Q: An arginine projects from a helix of bacterial ribose-5-phosphate isomerase, among hydrophobic and acidic neighbours. That patch is the site for an 89-residue minibinder.

The target sequence is: MKSQKLKVYLGADHRGYELKESIAGWLFEWGYEFTDLGASYLDPKDDYTVYAERVASIVAETKGSLGILLCGSGVGVDVVANKMDGVRASIGKSPAQVKAGRNDDDMNVLVIAAGYTKENEAKEMVKVFLETNFAGKARHKKRLEDIKRLEANN

The starting binder is: GLEAFREALKKLNLKGRLAMAYFLLALRDENAAEIARLAKESEKHAAAVAERKKILRLIDVAFDEVLRAIREEKRRRKRRSRGGGRRRR

In silico complex, binder last:
């Protein structure tokens, strides 16, 4: 019997809020355990930094967990998330690119540019993000160790 | 209140701060689920929903503070690790 379960953490500012709510609905429908770290309501004056910090911080500390962050362009939450050691965040461009990021680089935070991503494509990106595992090839593991070395020396 | 919470947080090590973060996440999830349940009968429970939303905001304030405290501790450990070979003998 496996005791590990996938944990998913969501966050979005006002520009990603509606899509985040759709994602939460899909996660519930698909049966994933998740925690919505905000925004809890549409707040036109909020800052993406708060939500990116929450998601990235807890993903960094929770082995096997994944995060999904949204803002308008994706750039701000992506930058903030990658400041946290152990986080590998990237803006999703397509389901295929997201699958590769999971497979090859153990991407653990998917960033969605809500202002530039259609809902149906976001749904497919989230689906493959959650369904795809890190392949664990030796060459890819070596790259992750290189990243850890860079983080240790910052 | 928040004052007592902040005093307790200062005394916790990294393991304790992580445990508090997970506790606050669980508490947050319970309150969010209750808000969703009550909202299905929305007009009947408007006051209860409003009160639960206040609790959720307080949990978020506390959670953000715990995360900052975790990062401060991790930064301190990282600095100690990198500077360890240069200490006075």
């Amino acid at each position: 019997m496996k005791s590990q379960k996938l944990k998913v953490y969501l966050g979005a500012d006002h520009r990603g809020y509606e899509l985040k709510e759709s994602i939460a609905g899909w996660l519930f429908e698909w049966g994933y355990e998740f925690t919505d770290l905000g925004a809890s309501y549409l707040d036109p004056k909020d800052d993406y930094t708060v939500y990116a910090e929450r998601v990235a911080s807890i993903v960094a500390e929770t082995k096997g967990s994944l995060g999904i962050l949204l803002c308008g362009s994706g750039v701000g939450v992506d930058v903030v998330a990658n400041k946290m050691d152990g986080v590998r965040a990237s803006i999703g461009k397509s389901p295929a690119q997201v699958k590769a990021g999971r497979n090859d680089d153990d991407m653990n935070v998917l960033v969605i540019a809500a202002g530039y991503t259609k809902e149906n494509e976001a749904k497919e990106m989230v689906k493959v993000f959650l369904e795809t595992n890190f392949a664990g090839k030796a060459r890819h593991k070596k790259r992750l160790e290189d990243i850890k070395r860079l983080e240790a020396n910052n | 209140g928040l004052e007592a919470f902040r005093e307790a947080l200062k005394k916790l090590n990294l393991k304790g701060r992580l445990a508090m973060a997970y506790f606050l996440l669980a508490l947050r999830d319970e309150n969010a689920a209750e808000i969703a349940r009550l909202a299905k009968e929305s007009e009947k429970h408007a006051a209860a929903v409003a009160e639960r939303k206040k609790i959720l905001r307080l949990i978020d304030v506390a959670f953000d503070e715990v995360l900052r405290a975790i990062r401060e501790e991790k930064r301190r450990r990282k600095r100690r690790s990198r500077g360890g070979g240069r200490r006075r003998r």

How do they meet?

A: The binder's second and third helices lie across the site, with its Asp60, Phe63 and Asp64 around that arginine, target Arg54. All structures and outcomes here are predicted, not measured. Each round edits the parent, the best design so far.

Q: What does E51R+L67V do?

A: It ranks lower. Binder position 51 makes no steady contact either way. On the third helix, Leu67 rests against target Arg54 and Ser57, while the shorter valine trades Arg54 for target Glu53. Neither edit is tested alone.

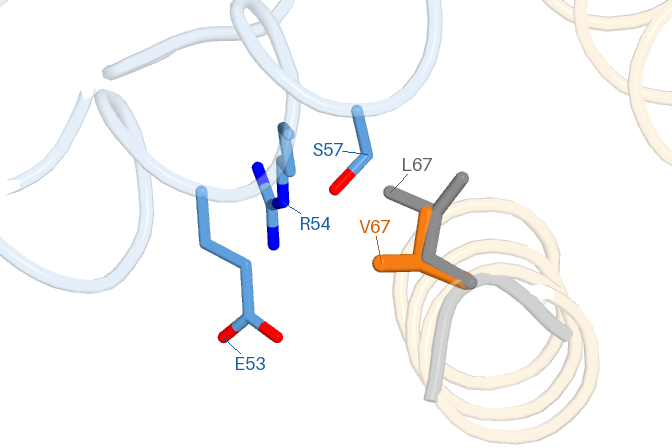
L67V beside target Glu53, Arg54 and Ser57, with the old side chain gray, the new one orange and target residues blue. Throughout, dashed lines are the polar contacts of just the one model drawn; the text follows the consensus of the predictions, so the two can differ.

Q: And L25I+A32R, on the second helix?

A: Predicted binding is reduced. Ile25 keeps leucine's contact with target Ile58 and adds target Thr35, and Arg32 gains a salt bridge to target Asp36. Binder Arg71 stops packing against target Glu53, but the contacts don't clearly explain the drop.

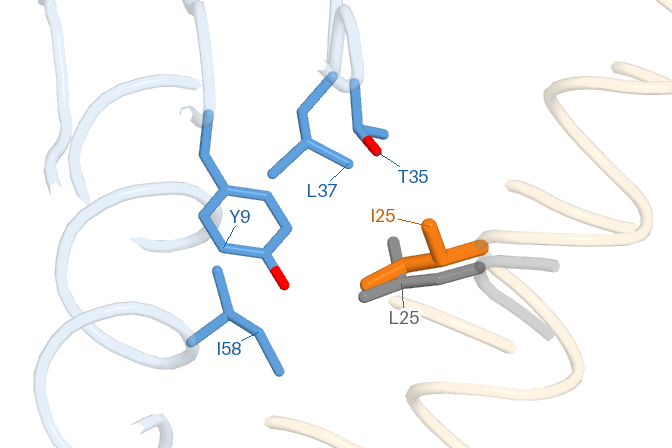
L25I with target Tyr9, Thr35, Leu37 and Ile58.

Q: What about L25P+R28H?

A: It ranks far lower, with no reliable placement on the target. The parent's Arg28 lies against target Leu37 and hydrogen-bonds to target Ser40 and the Asp36 backbone. Histidine may lack that reach, and proline may distort the helix.

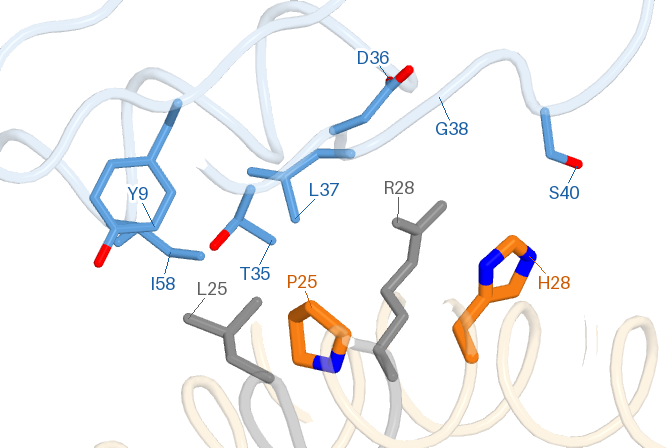
L25P+R28H with target Asp36, Leu37, Ser40 and Ile58.

Q: R28V+L67V?

A: Predicted binding is greatly reduced, and the docking is uncertain. Valine's side chain cannot make binder Arg28's hydrogen bonds, a plausible cost, though L67V may contribute.

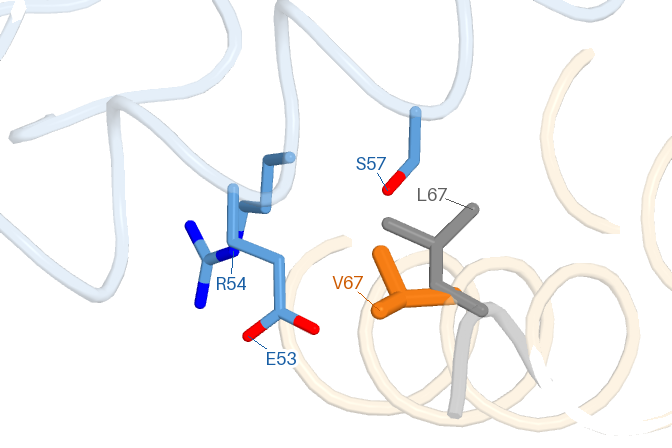
L67V with target Glu53, Arg54 and Ser57.

Q: How does R71Q+R77E fare?

A: It ranks higher and becomes the parent. On the third helix, Gln71 gives up arginine's salt bridge to target Glu53 but stays against target Met84. Position 77 has no lasting contact. Trimming the binder's positive charge might help, but the contacts show no clear cause.

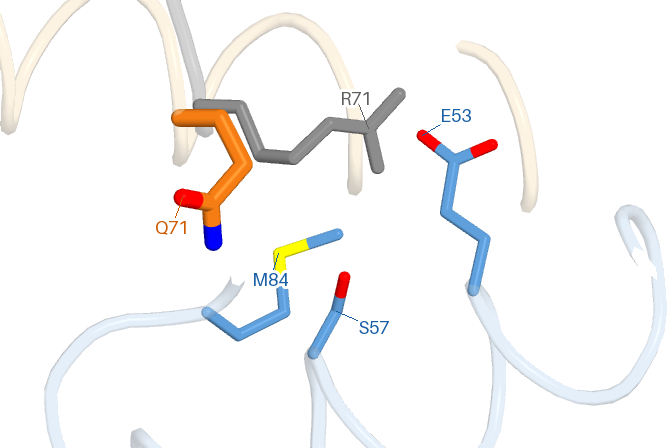
R71Q with target Glu53, Ser57 and Met84.

Q: What happens with A32R+D60N?

A: It ranks far lower and has no dependable pose. The parent's Asp60 forms a salt bridge with target Arg54. Asparagine is similar in shape but neutral, so the lost charge is a likely factor, though not isolated.

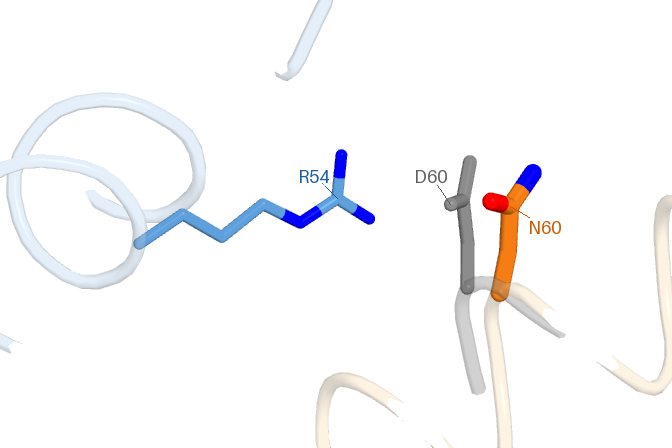
D60N with target Arg54.

Q: And A32R+I70V?

A: Predicted binding is reduced. Arg32 bonds to target Asp36, but Val70 only grazes target Glu61, where the larger isoleucine packs, and binder Asp60 loses its salt bridge. Those losses may outweigh the gain.

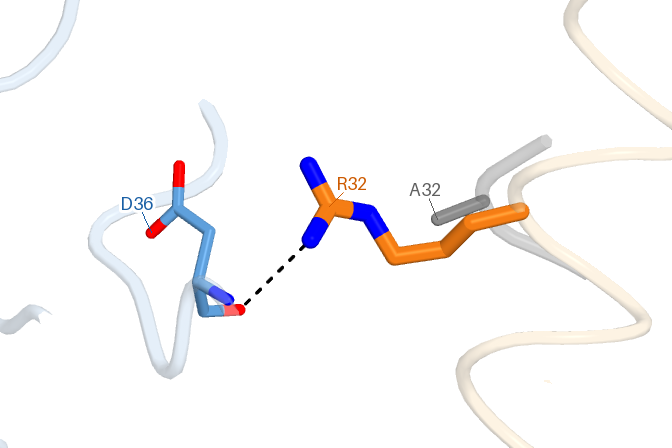
A32R with target Asp36.

Q: A32R+R57E?

A: This round ranks lower. Arg32 adds packing, a backbone hydrogen bond and a salt bridge at target Asp36, while binder position 57 stays clear of the target. The contacts leave the decline unexplained.

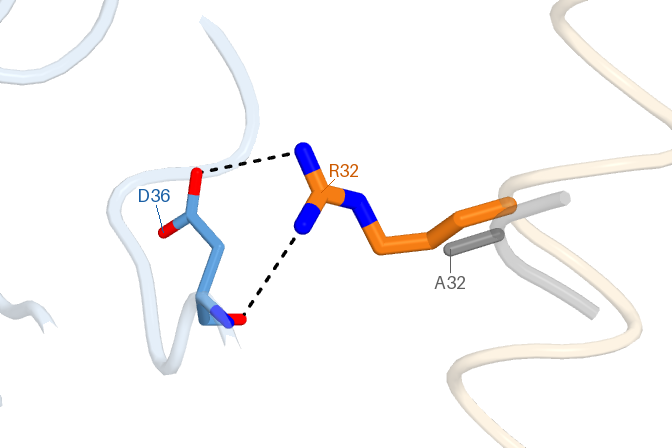
A32R beside target Asp36.

Q: What comes of R57E+D60N+R82T?

A: Predicted binding is sharply reduced, with no trustworthy pose. The edits remove Asp60's charge opposite target Arg54, and Arg82, which bonds to the backbone of target Asn153 and Asn154. D60N's presence in two such collapses casts suspicion on it.

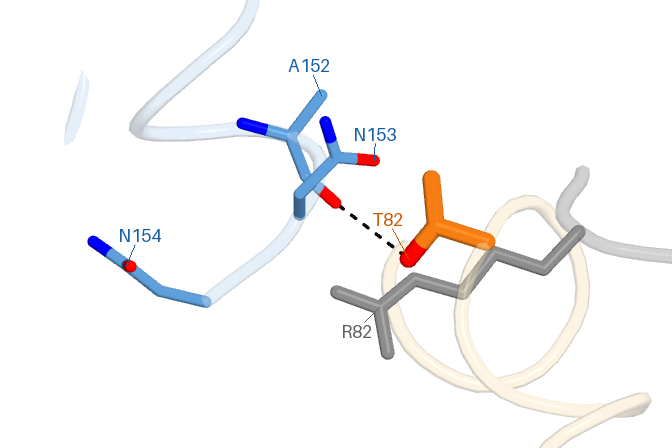
R82T with target Ala152, Asn153 and Asn154.

Q: And L25I+L67V+R82T?

A: Predicted binding is improved, and all three carry forward. Ile25 adds target Thr35, Val67 shifts from target Arg54 to Glu53, and Thr82 rests on target Ala152 in place of arginine's backbone bonds. Binder Phe63 gains target Ile58, and binder Gln71 bonds to target Ser57, although the binder's Tyr22 and Ile70 lose contacts. Each edit appears earlier in a lower-ranked design, so context seems to matter.

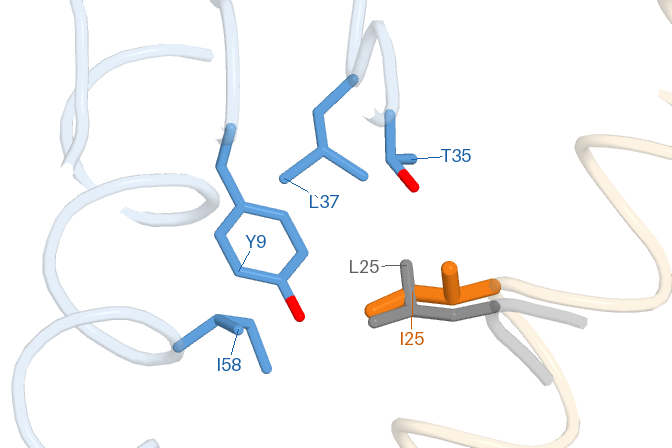
L25I among target Tyr9, Thr35, Leu37 and Ile58.

Q: What about R28K+D29I?

A: It ranks lower. Lys28 hardly reaches the target loop that arginine holds, and Ile29 loses aspartate's hydrogen bond to target Thr35. Lysine keeps the charge, so arginine's length and branched tip may be what suit this loop.

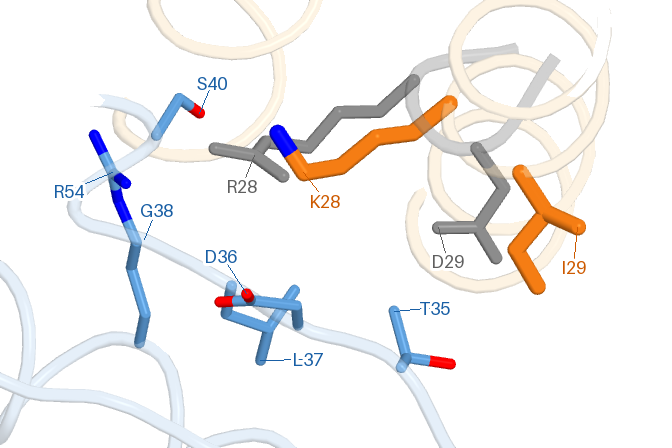
R28K+D29I with target Thr35, Asp36, Leu37 and Ser40.

Q: Y22F+K78R+R86L?

A: That ranks far lower. Lacking a hydroxyl, Phe22 swaps a hydrogen bond to target Thr62 for packing there and on target Ile58. Arg78 keeps the salt bridge to target Asp85 but loses lysine's hold on target Glu151 and Ala152. Binder loop position 86 stays unengaged. The lost hydrogen bonds may be responsible.

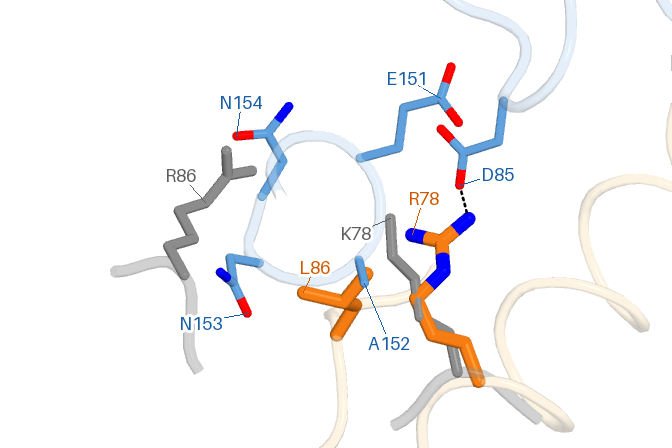
K78R+R86L with target Asp85, Glu151 and Ala152.

Q: How does A21L+R87L do?

A: Predicted binding is reduced. Leu21 presses on target Ile58, which alanine only brushes, and binder Tyr22 and Ile25 gain contacts, while loop position 87 has no steady partner. However, binder Phe63 leaves Ile58, so leucine may be competing for that surface.

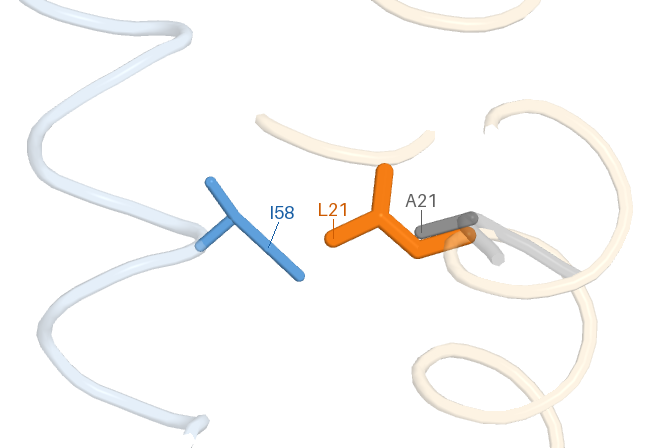
A21L with target Ile58.

Q: And K53R+L56I, on the third helix?

A: It ranks higher, giving a new parent. Neither new side chain steadily touches the target, and Leu56's faint contact with target Ser40 goes. Binder Ile25 gains target Tyr9 and binder Asp29 forms a salt bridge with target Lys7, while binder Arg28 releases Ser40. Any benefit appears indirect.

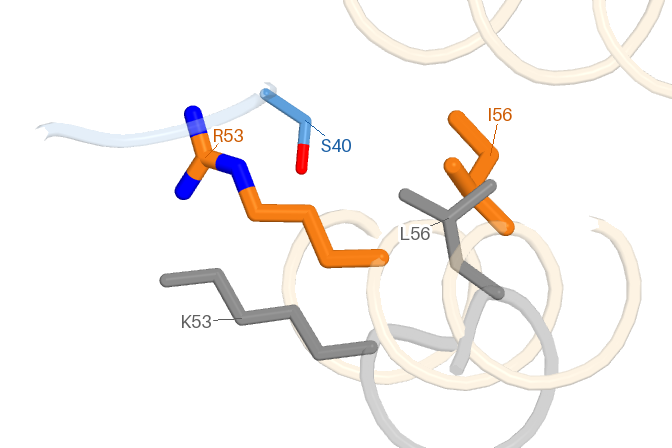
K53R+L56I with target Ser40.

Q: What does E30A+A32R+R57E do?

A: Predicted binding is greatly reduced. Arg32 pairs with target Asp36 and binder Arg28 regains target Ser40, but the new contacts with target Tyr9 and Lys7 disappear, as does binder Asp60's salt bridge. Positions 30 and 57 have no steady contact before or after.

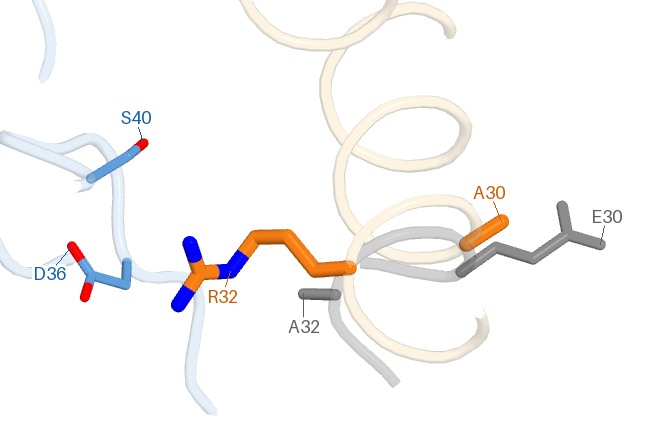
E30A+A32R with target Asp36 and Ser40.

Q: And A32R+R57E on this parent?

A: It ranks lower. The contacts change as in the previous round, except that binder Asp60 keeps its bridge to target Arg54. Only E30A separates the two designs, so binder Glu30 seems to help indirectly here.

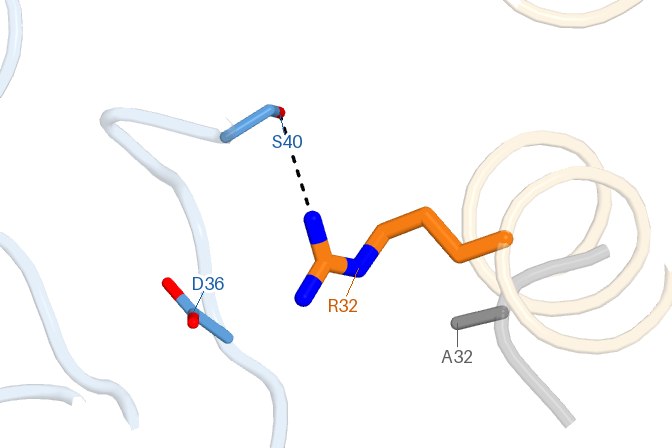
A32R with target Asp36 and Ser40.

Q: A32R+A62L?

A: Predicted binding is reduced. Position 62 stays off the interface. Arg32 again pairs with target Asp36 while contacts with target Tyr9 and Lys7 go, along with binder Asp29's packing on target Thr35. Reaching Asp36 may tug the second helix out of position.

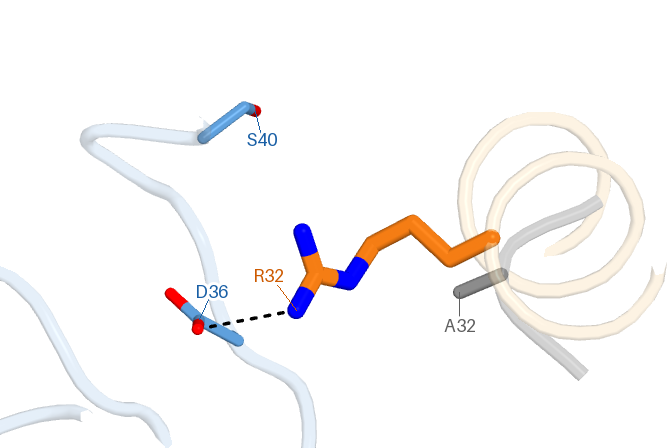
A32R near target Asp36 and Ser40.

Q: What about R28I+E51R+R57E?

A: It ranks far lower. Ile28 touches target Thr35 but loses arginine's grip on target Leu37 and the Asp36 backbone, probably the main cost. Binder Arg51 finds no partner, and Glu57 only skims target Ser40 and Tyr41.

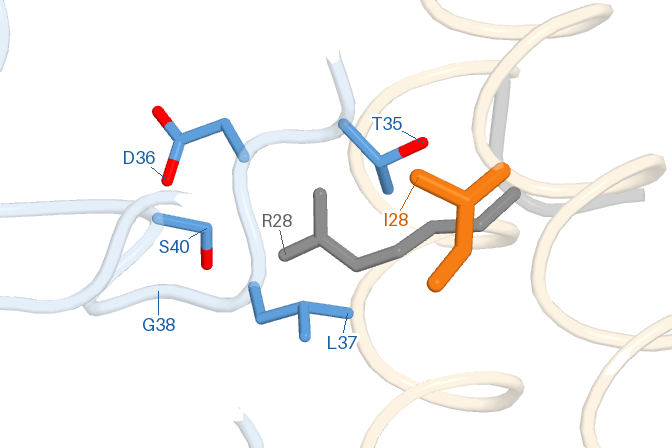
R28I with target Thr35, Asp36 and Leu37.

Q: Which design is best overall?

A: The one carrying L25I+K53R+L56I+L67V+R71Q+R77E+R82T. It ranks far higher than the start, with a confidently predicted interface.

Its sequence is: GLEAFREALKKLNLKGRLAMAYFLIALRDENAAEIARLAKESEKHAAAVAERRKIIRLIDVAFDEVVRAIQEEKRREKRRSTGGGRRRR

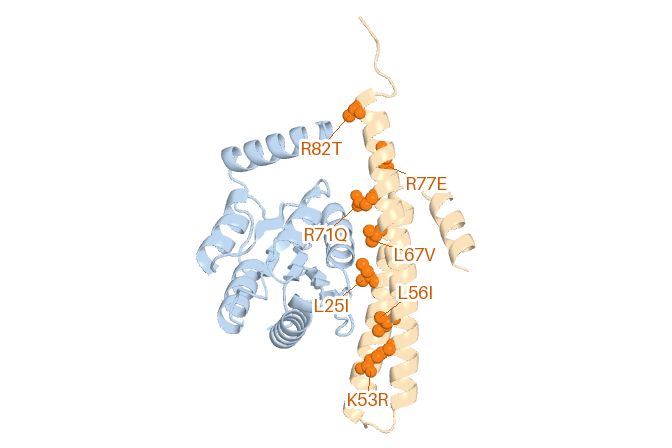
The final complex, with the target pale blue, the binder pale orange and side chains that differ from the start as orange spheres.

Q: What does this target want from a binder?

A: The predictions favor aspartates at binder positions 60 and 64 around target Arg54, and hydrophobic Ile25 and Phe63 over target Ile58. They favor the binder's Arg28 along the target's Asp36 and Leu37, Asp29 beside target Lys7 and Thr35, and Tyr22 bonding to target Thr62. Binder Lys74 and Lys78 answer target Glu61 and Asp85, while compact Val67 and neutral Gln71 fit beside target Ser57.

They disfavor designs that replace binder Arg28, neutralize Asp60, put proline in the second helix or add Arg32, despite its extra salt bridge. Because the edits come in groups, these preferences for single positions remain inferences.